Student: What surface does the binder cover on this target, a DUF4258 domain-containing protein from endosymbiont GvMRE of Glomus versiforme?

The target sequence is: MLKKKLPQKPTNLRPYPYSAIINKRWFTKLEVSPYYEKHNQEYLEALRKRGIKLTPKLTEKLITDDLIRKLAQKLDGEKVDSEGRYYYWTYYSFRVYWGVKAYRLVWCVADNEPHILGIMDCYRQSRFDKDN

The starting binder, a 79-residue minibinder, is: QLDIYAFARAIIIKRRLKKLLGKDAKIKLFLSEDSNTVYVKYKGKLFRGEYEIDYEGIVTFKNIKKVESVPESYEEVFN

Predicted complex (target, then binder):
């Protein structure tokens, strides 16, 4: 049987209320993919391999939906160039700070759902990586 | 669905390659859903490499080789 040729919207996105103007467009809904959680799993596995016990300070390095919601709010008023298109999605990324910690937030916007900000990934980024 | 997430991975890989090759580098990336291998076209040459992305988005490459073609299972991203 031939594989599907067209990608479909994921069915496991977590929706949140949202309000921000990005690229002069008003977004009223945030949808967060669980995909970023694999970065947390890799972090925790690295600690386990080194025999390092998880502390509150180390727990603060985990990325959560709540953190992503706070980072996404910082996009309000921003103008961000597209990374490119794939079918009816346009992809973006931006360096966003929470305190002194920098993150890369990756999102897409579907042509048929132009008010939904779809967060596809989030990972911590080095302070020395200055590009936005 | 892995297809949509390939583009998220591609952003990370592309940004790393531009750090290595220069921010104005013209590159084409090819990814597959179930592989840690990337194909990169740069300056008329085609390369393959194995990548790993850590929890902070740092990409490392190994087993880099010049190759002649991209396998059919790989799809160009950001064309």
């Amino acid at each position: 049987m031939l594989k599907k040729k067209l990608p479909q919207k994921p069915t496991n996105l977590r929706p949140y209320p949202y309000s921000a103007i990005i690229n002069k467009r008003w977004f009223t809904k945030l949808e967060v993919s669980p995909y970023y959680e694999k970065h947390n799993q890799e972090y925790l596995e690295a600690l386990r391999k080194r025999g390092i016990k998880l502390t509150p300070k180390l727990t603060e390095k985990l990325i959560t939906d709540d953190l992503i919601r706070k980072l996404a709010q910082k996009l309000d008023g921003e103008k961000v160039d597209s990374e490119g298109r794939y079918y009816y999605w346009t992809y973006y990324s931006f360096r966003v700070y929470w305190g002194v910690k920098a993150y890369r937030l990756v999102w897409c916007v579907a042509d048929n759902e132009p008010h939904i900000l779809g967060i596809m990934d989030c990972y911590r980024q080095s302070r020395f990586d200055k590009d936005n | 669905q892995l297809d949509i997430y390939a583009f998220a991975r591609a952003i990370i890989i592309k940004r790393r390659l531009k750090k290595l090759l220069g921010k104005d580098a013209k590159i084409k990336l090819f990814l597959s859903e179930d592989s840690n291998t990337v194909y990169v076209k740069y300056k008329g040459k085609l390369f393959r490499g194995e990548y790993e992305i850590d929890y902070e988005g740092i990409v490392t490459f190994k087993n880099i080789k010049k190759v002649e073609s991209v396998p059919e299972s790989y799809e160009e991203v950001f064309n």

Tutor: It covers strands bearing both aromatic and charged side chains, along with neighbouring loops and a helical patch. All structures and outcomes here come from prediction, with no affinity measured.

Student: The first trial pairs Y5I with K14F. What do the original residues do?

Tutor: In the binder's first helix, Tyr5 contacts target Pro10, Ser33 and Tyr35, hydrogen-bonding to Ser33, while Lys14 grazes target Glu83. Predicted binding is essentially unchanged, and the starting design stays. Ile5 loses Ser33 but keeps the other contacts, and Phe14 finds no steady partner. That hydrogen bond may be dispensable.

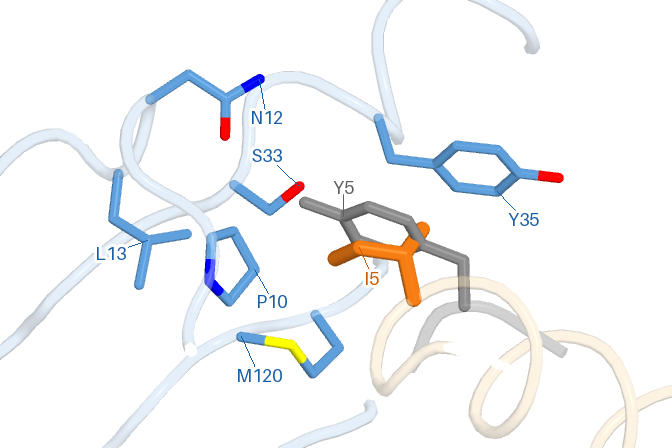
Y5I near target Pro10, Ser33 and Tyr35, with the old side chain gray, the new one orange and target residues blue. These views use one predicted model apiece and draw its polar contacts as dashes; the text counts only contacts that most of the models share.

Student: What about F78H?

Tutor: Binder Phe78, in a loop, rests against target Glu83, Gly84 and Tyr91. The mutant is a poorer predicted binder and is dropped. Its pose is too uncertain to read contacts from, though a smaller, more polar ring may suit this patch less.

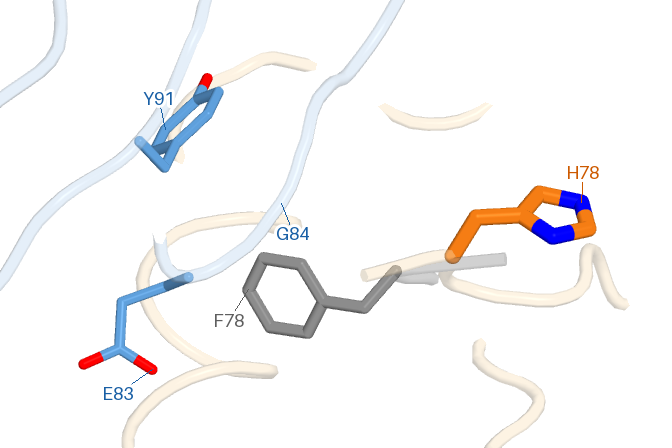
F78H with target Glu83, Gly84 and Tyr91.

Student: And F78W, replacing that same phenylalanine?

Tutor: It performs about equally in silico and is not kept. Trp78 covers the same target residues, suggesting that either large hydrophobic ring serves.

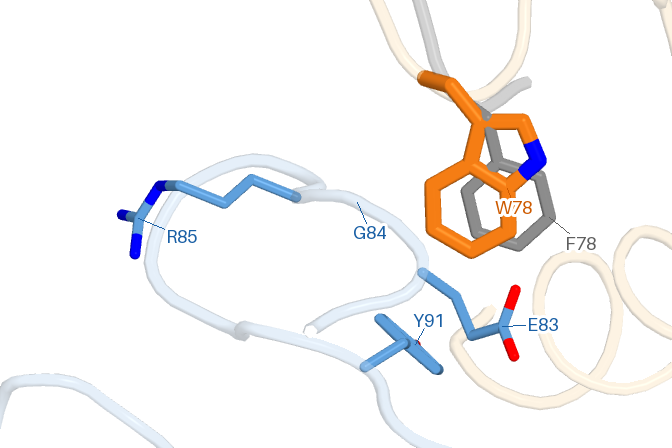
F78W with target Glu83, Gly84, Arg85 and Tyr91.

Student: How does D3L fare?

Tutor: Binder Asp3, just before the first helix, brushes target Pro7 and Tyr86. The predicted effect is neutral, so Asp3 stays. Leu3 leans on Tyr86, but binder Tyr5 loses target Ser33, perhaps offsetting any gain.

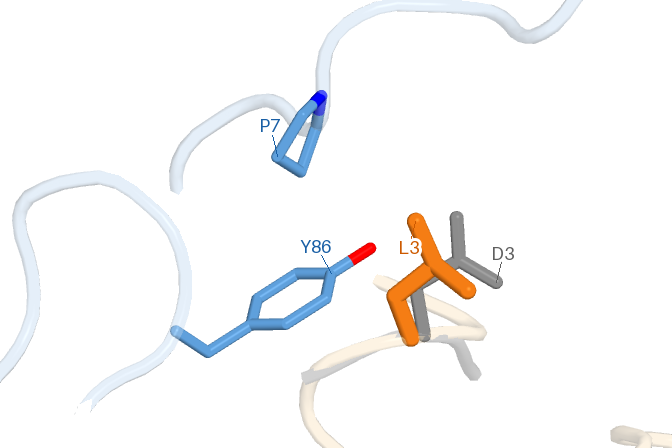
D3L with target Pro7 and Tyr86.

Student: What happens with E56N?

Tutor: Binder loop residue Glu56 lies against target Arg124. Predicted binding hardly moves, and Glu56 remains. Asn56 only skims target Tyr123 and Arg124, so the negative charge seems to matter little.

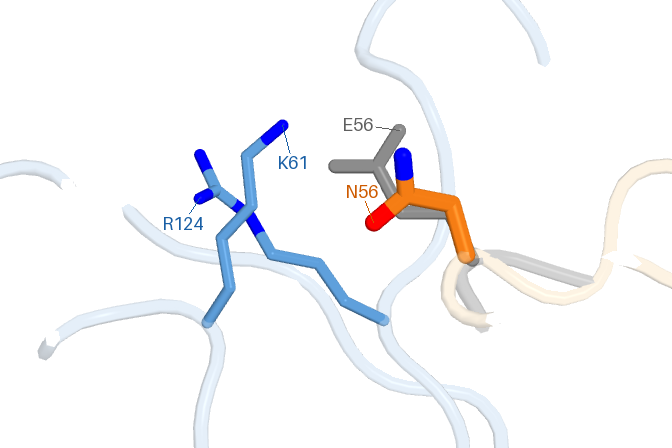
E56N with target Lys61 and Arg124.

Student: And R9Q together with K19R?

Tutor: On the binder's helix, Arg9 grazes target Tyr35 and Lys19 forms a salt bridge with target Asp129. The pair is an equivalent predicted binder and is not adopted. Gln9 hydrogen-bonds to Tyr35 and Arg19 preserves the bridge, so either positive side chain may do at 19.

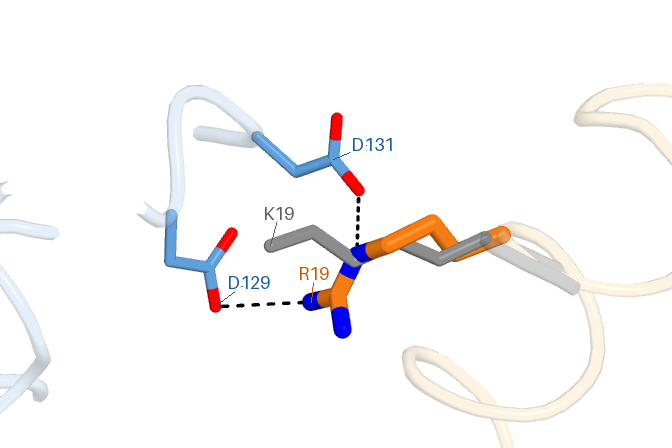
K19R with target Asp129 and Asp131.

Student: What does D54E do?

Tutor: Asp54, on a binder strand, has only a faint contact with target Glu42. Predicted binding is unchanged, leaving the starting design in place. Glu54 has no lasting target contact, which suggests a peripheral position.

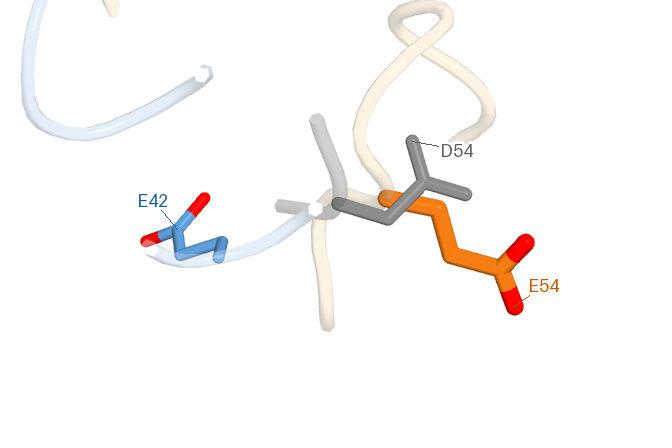
D54E with target Glu42.

Student: How about I4H?

Tutor: Ile4, in the binder's helix, nestles among target Pro10, Trp89, Tyr91 and Met120. The mutant outperforms the start in silico by a large margin and becomes the best design so far. His4 retains those neighbours and hydrogen-bonds to target Tyr91 and the backbone of target Gln8. Its ring probably fills the pocket while satisfying polar groups that isoleucine cannot.

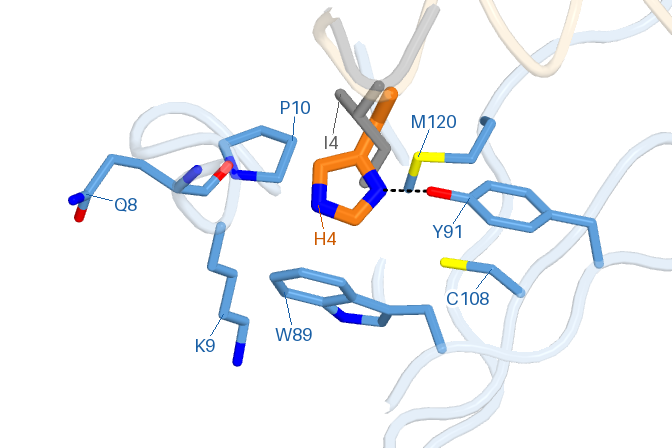
I4H with target Gln8, Pro10, Trp89, Tyr91 and Met120.

Student: What comes of I12M?

Tutor: Ile12, further along that helix, touches target Tyr123. Predicted binding is improved, and Met12 is carried forward with His4. It keeps Tyr123 and also reaches target Arg104, plausibly because a slender, flexible chain can extend between them.

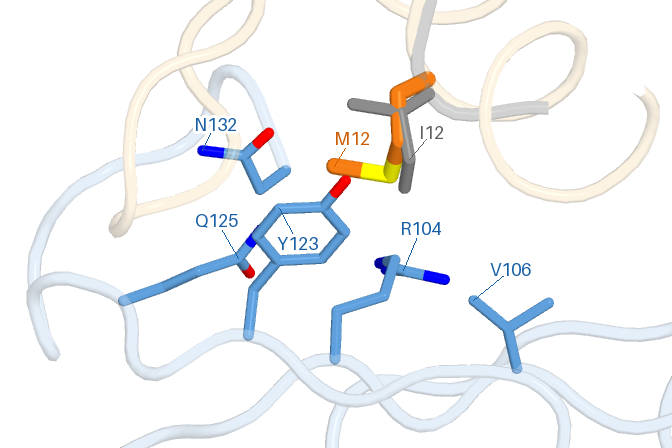
I12M with target Arg104, Val106 and Tyr123.

Student: And G57F?

Tutor: Gly57, on a binder strand, lightly contacts target Tyr123 and Asn132. The mutant is expected to be a much weaker binder and is discarded. Phe57 meets target His39 and Tyr123, but binder Met12 loses target Arg104, and binder Arg15 swaps its salt bridge from target Glu83 to Asp129. The added bulk may displace the helix.

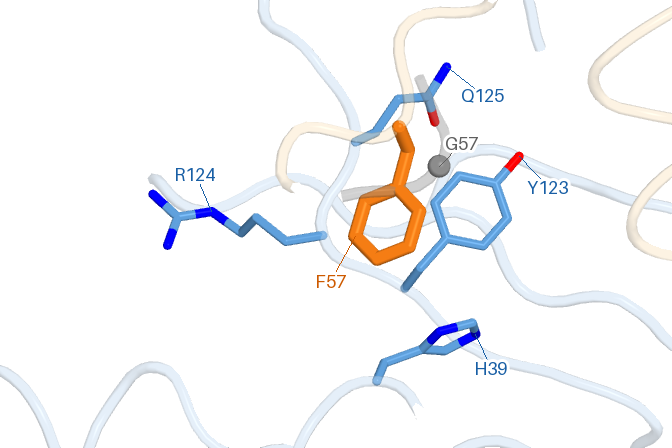
G57F with target His39, Tyr123 and Arg124.

Student: What is the result of M12Y?

Tutor: Binder Met12 spans target Arg104 and Tyr123. The predicted effect is strongly negative, so methionine stays. Tyr12 contacts target Val106 and Tyr123 and hydrogen-bonds to target Asp121, yet loses Arg104; binder Arg9 also loses a hydrogen bond to target Tyr35. A broad, rigid ring probably fits poorly here.

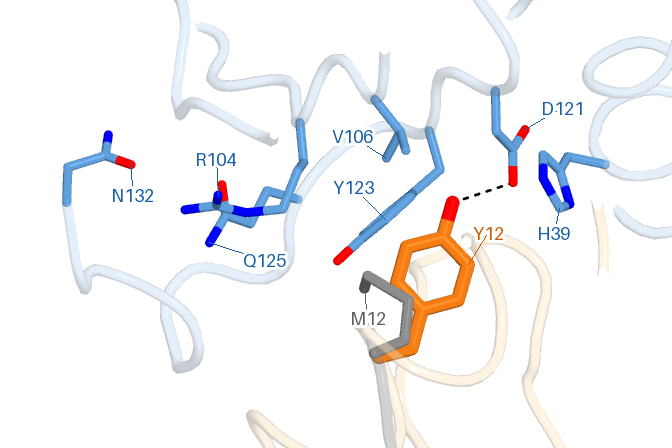
M12Y with target Arg104, Val106, Asp121 and Tyr123.

Student: How does I11V compare?

Tutor: Ile11, in the binder's helix, sits against target Glu83. The mutant matches the best design so far in silico and is not retained. Val11 touches target Glu83 and Val106, so a slightly smaller branched chain appears sufficient.

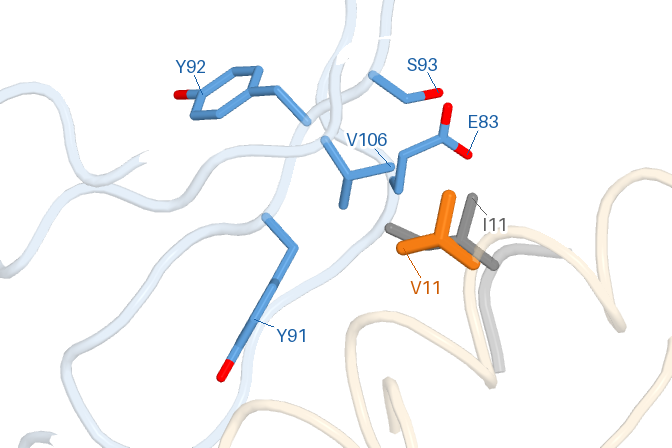
I11V with target Glu83, Ser93 and Val106.

Student: What about Q1S with F7V?

Tutor: Gln1, at the binder's tip, touches target Lys5 and Pro7, and helical Phe7 lies against target Tyr86 and Tyr91. The pair is a better predicted binder, and both mutations join the best design so far. Ser1 hydrogen-bonds to the Lys5 backbone, Val7 keeps both tyrosines, and binder Leu2 now rests on Tyr86. Smaller side chains may let this end settle closer, but neither mutation can be credited alone.

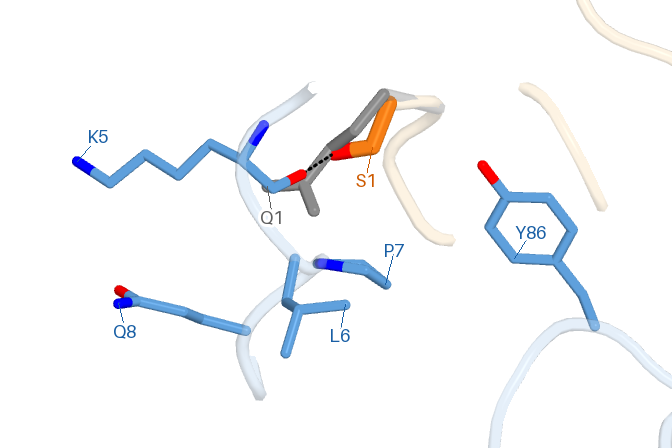
Q1S with target Lys5, Pro7 and Tyr86.

Student: And V7P?

Tutor: Binder Val7 contacts target Tyr86 and Tyr91. Predicted binding stays level, and valine remains. Pro7 in the binder touches the same rings. Proline often disrupts helices, but may be tolerated this near the start of one.

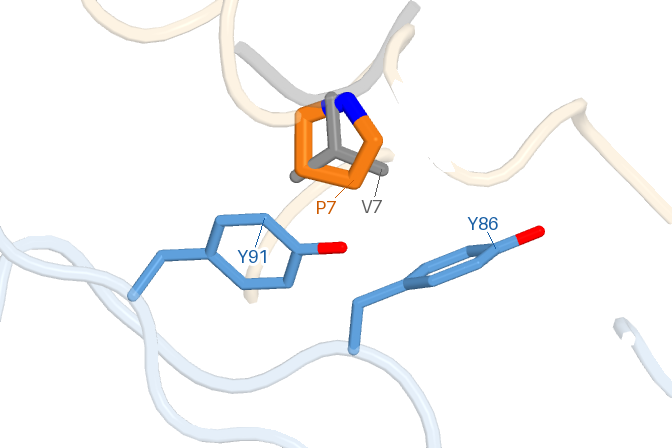
V7P with target Tyr86 and Tyr91.

Student: What does Y55F do?

Tutor: Binder loop residue Tyr55 lies along target His39, Glu42 and Tyr43. The predicted effect is negligible, so Tyr55 stays. Phe55 makes the same contacts, implying that the hydroxyl adds little.

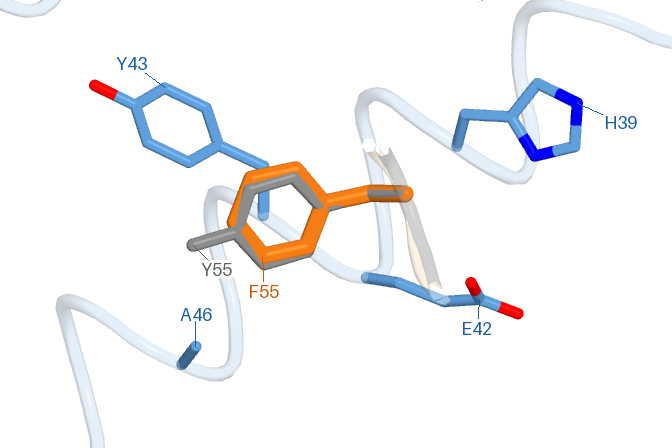
Y55F with target His39, Glu42 and Tyr43.

Student: How do I11Y and E72D fare together?

Tutor: Binder Ile11 now touches target Glu83 and Tyr91, while binder loop residue Glu72 has no steady partner. The pair underperforms badly in silico and is dropped. Tyr11 reaches target Glu83, Ser93, Arg104 and Val106, hydrogen-bonding to Ser93, and the Asp72 backbone bonds to target Lys4. However, binder Met12 loses Arg104 and binder Arg9 loses its bond to target Tyr35. Crowding by Tyr11 is plausible, though the mutations are not tested separately.

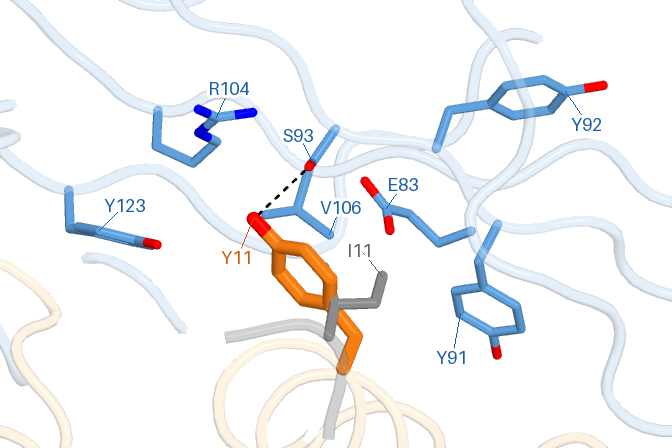
I11Y with target Glu83, Ser93, Arg104 and Val106.

Student: And E56L?

Tutor: In the best design so far, binder Glu56 forms a salt bridge with target Lys61. Predicted binding is about the same, and Glu56 stays. Leu56 merely brushes target Tyr123, Arg124 and Gln125. As with asparagine, losing the charge seems to cost little.

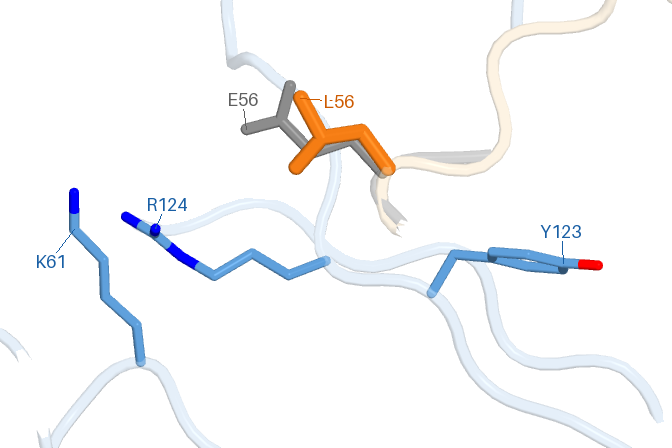
E56L with target Lys61, Tyr123 and Arg124.

Student: Which design is best overall?

Tutor: The one carrying Q1S, I4H, F7V and I12M. It is expected to be a much stronger binder than the start, and its interface is confidently modelled.

Its sequence is: SLDHYAVARAIMIKRRLKKLLGKDAKIKLFLSEDSNTVYVKYKGKLFRGEYEIDYEGIVTFKNIKKVESVPESYEEVFN

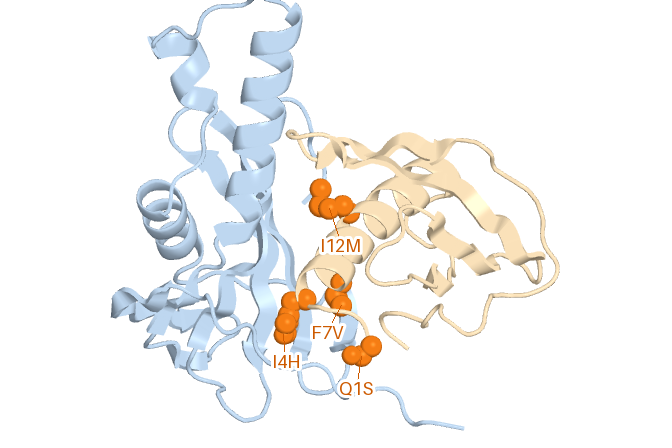
The final complex, with the target pale blue, the binder pale orange and side chains that differ from the start as orange spheres.

Student: So what does this target want from a binder?

Tutor: The predictions favor an interface carried by the binder's first helix. Position 4 suits histidine, which sits among target Pro10, Trp89 and Met120 and hydrogen-bonds to Tyr91. Position 12 suits flexible methionine against target Arg104 and Tyr123. Serine at 1 and valine at 7 are favored as a pair, and isoleucine or valine serves at 11.

Around that core, the models retain positive side chains at 15 and 19, facing target Glu83 and Asp129, and accept large aromatic rings at 55 and 78. Positions 3, 54 and 56 tolerate the changes tried. The predictions disfavor histidine at 78 and bulky rings at 12, 57 and possibly 11, where new contacts come with losses along the helix.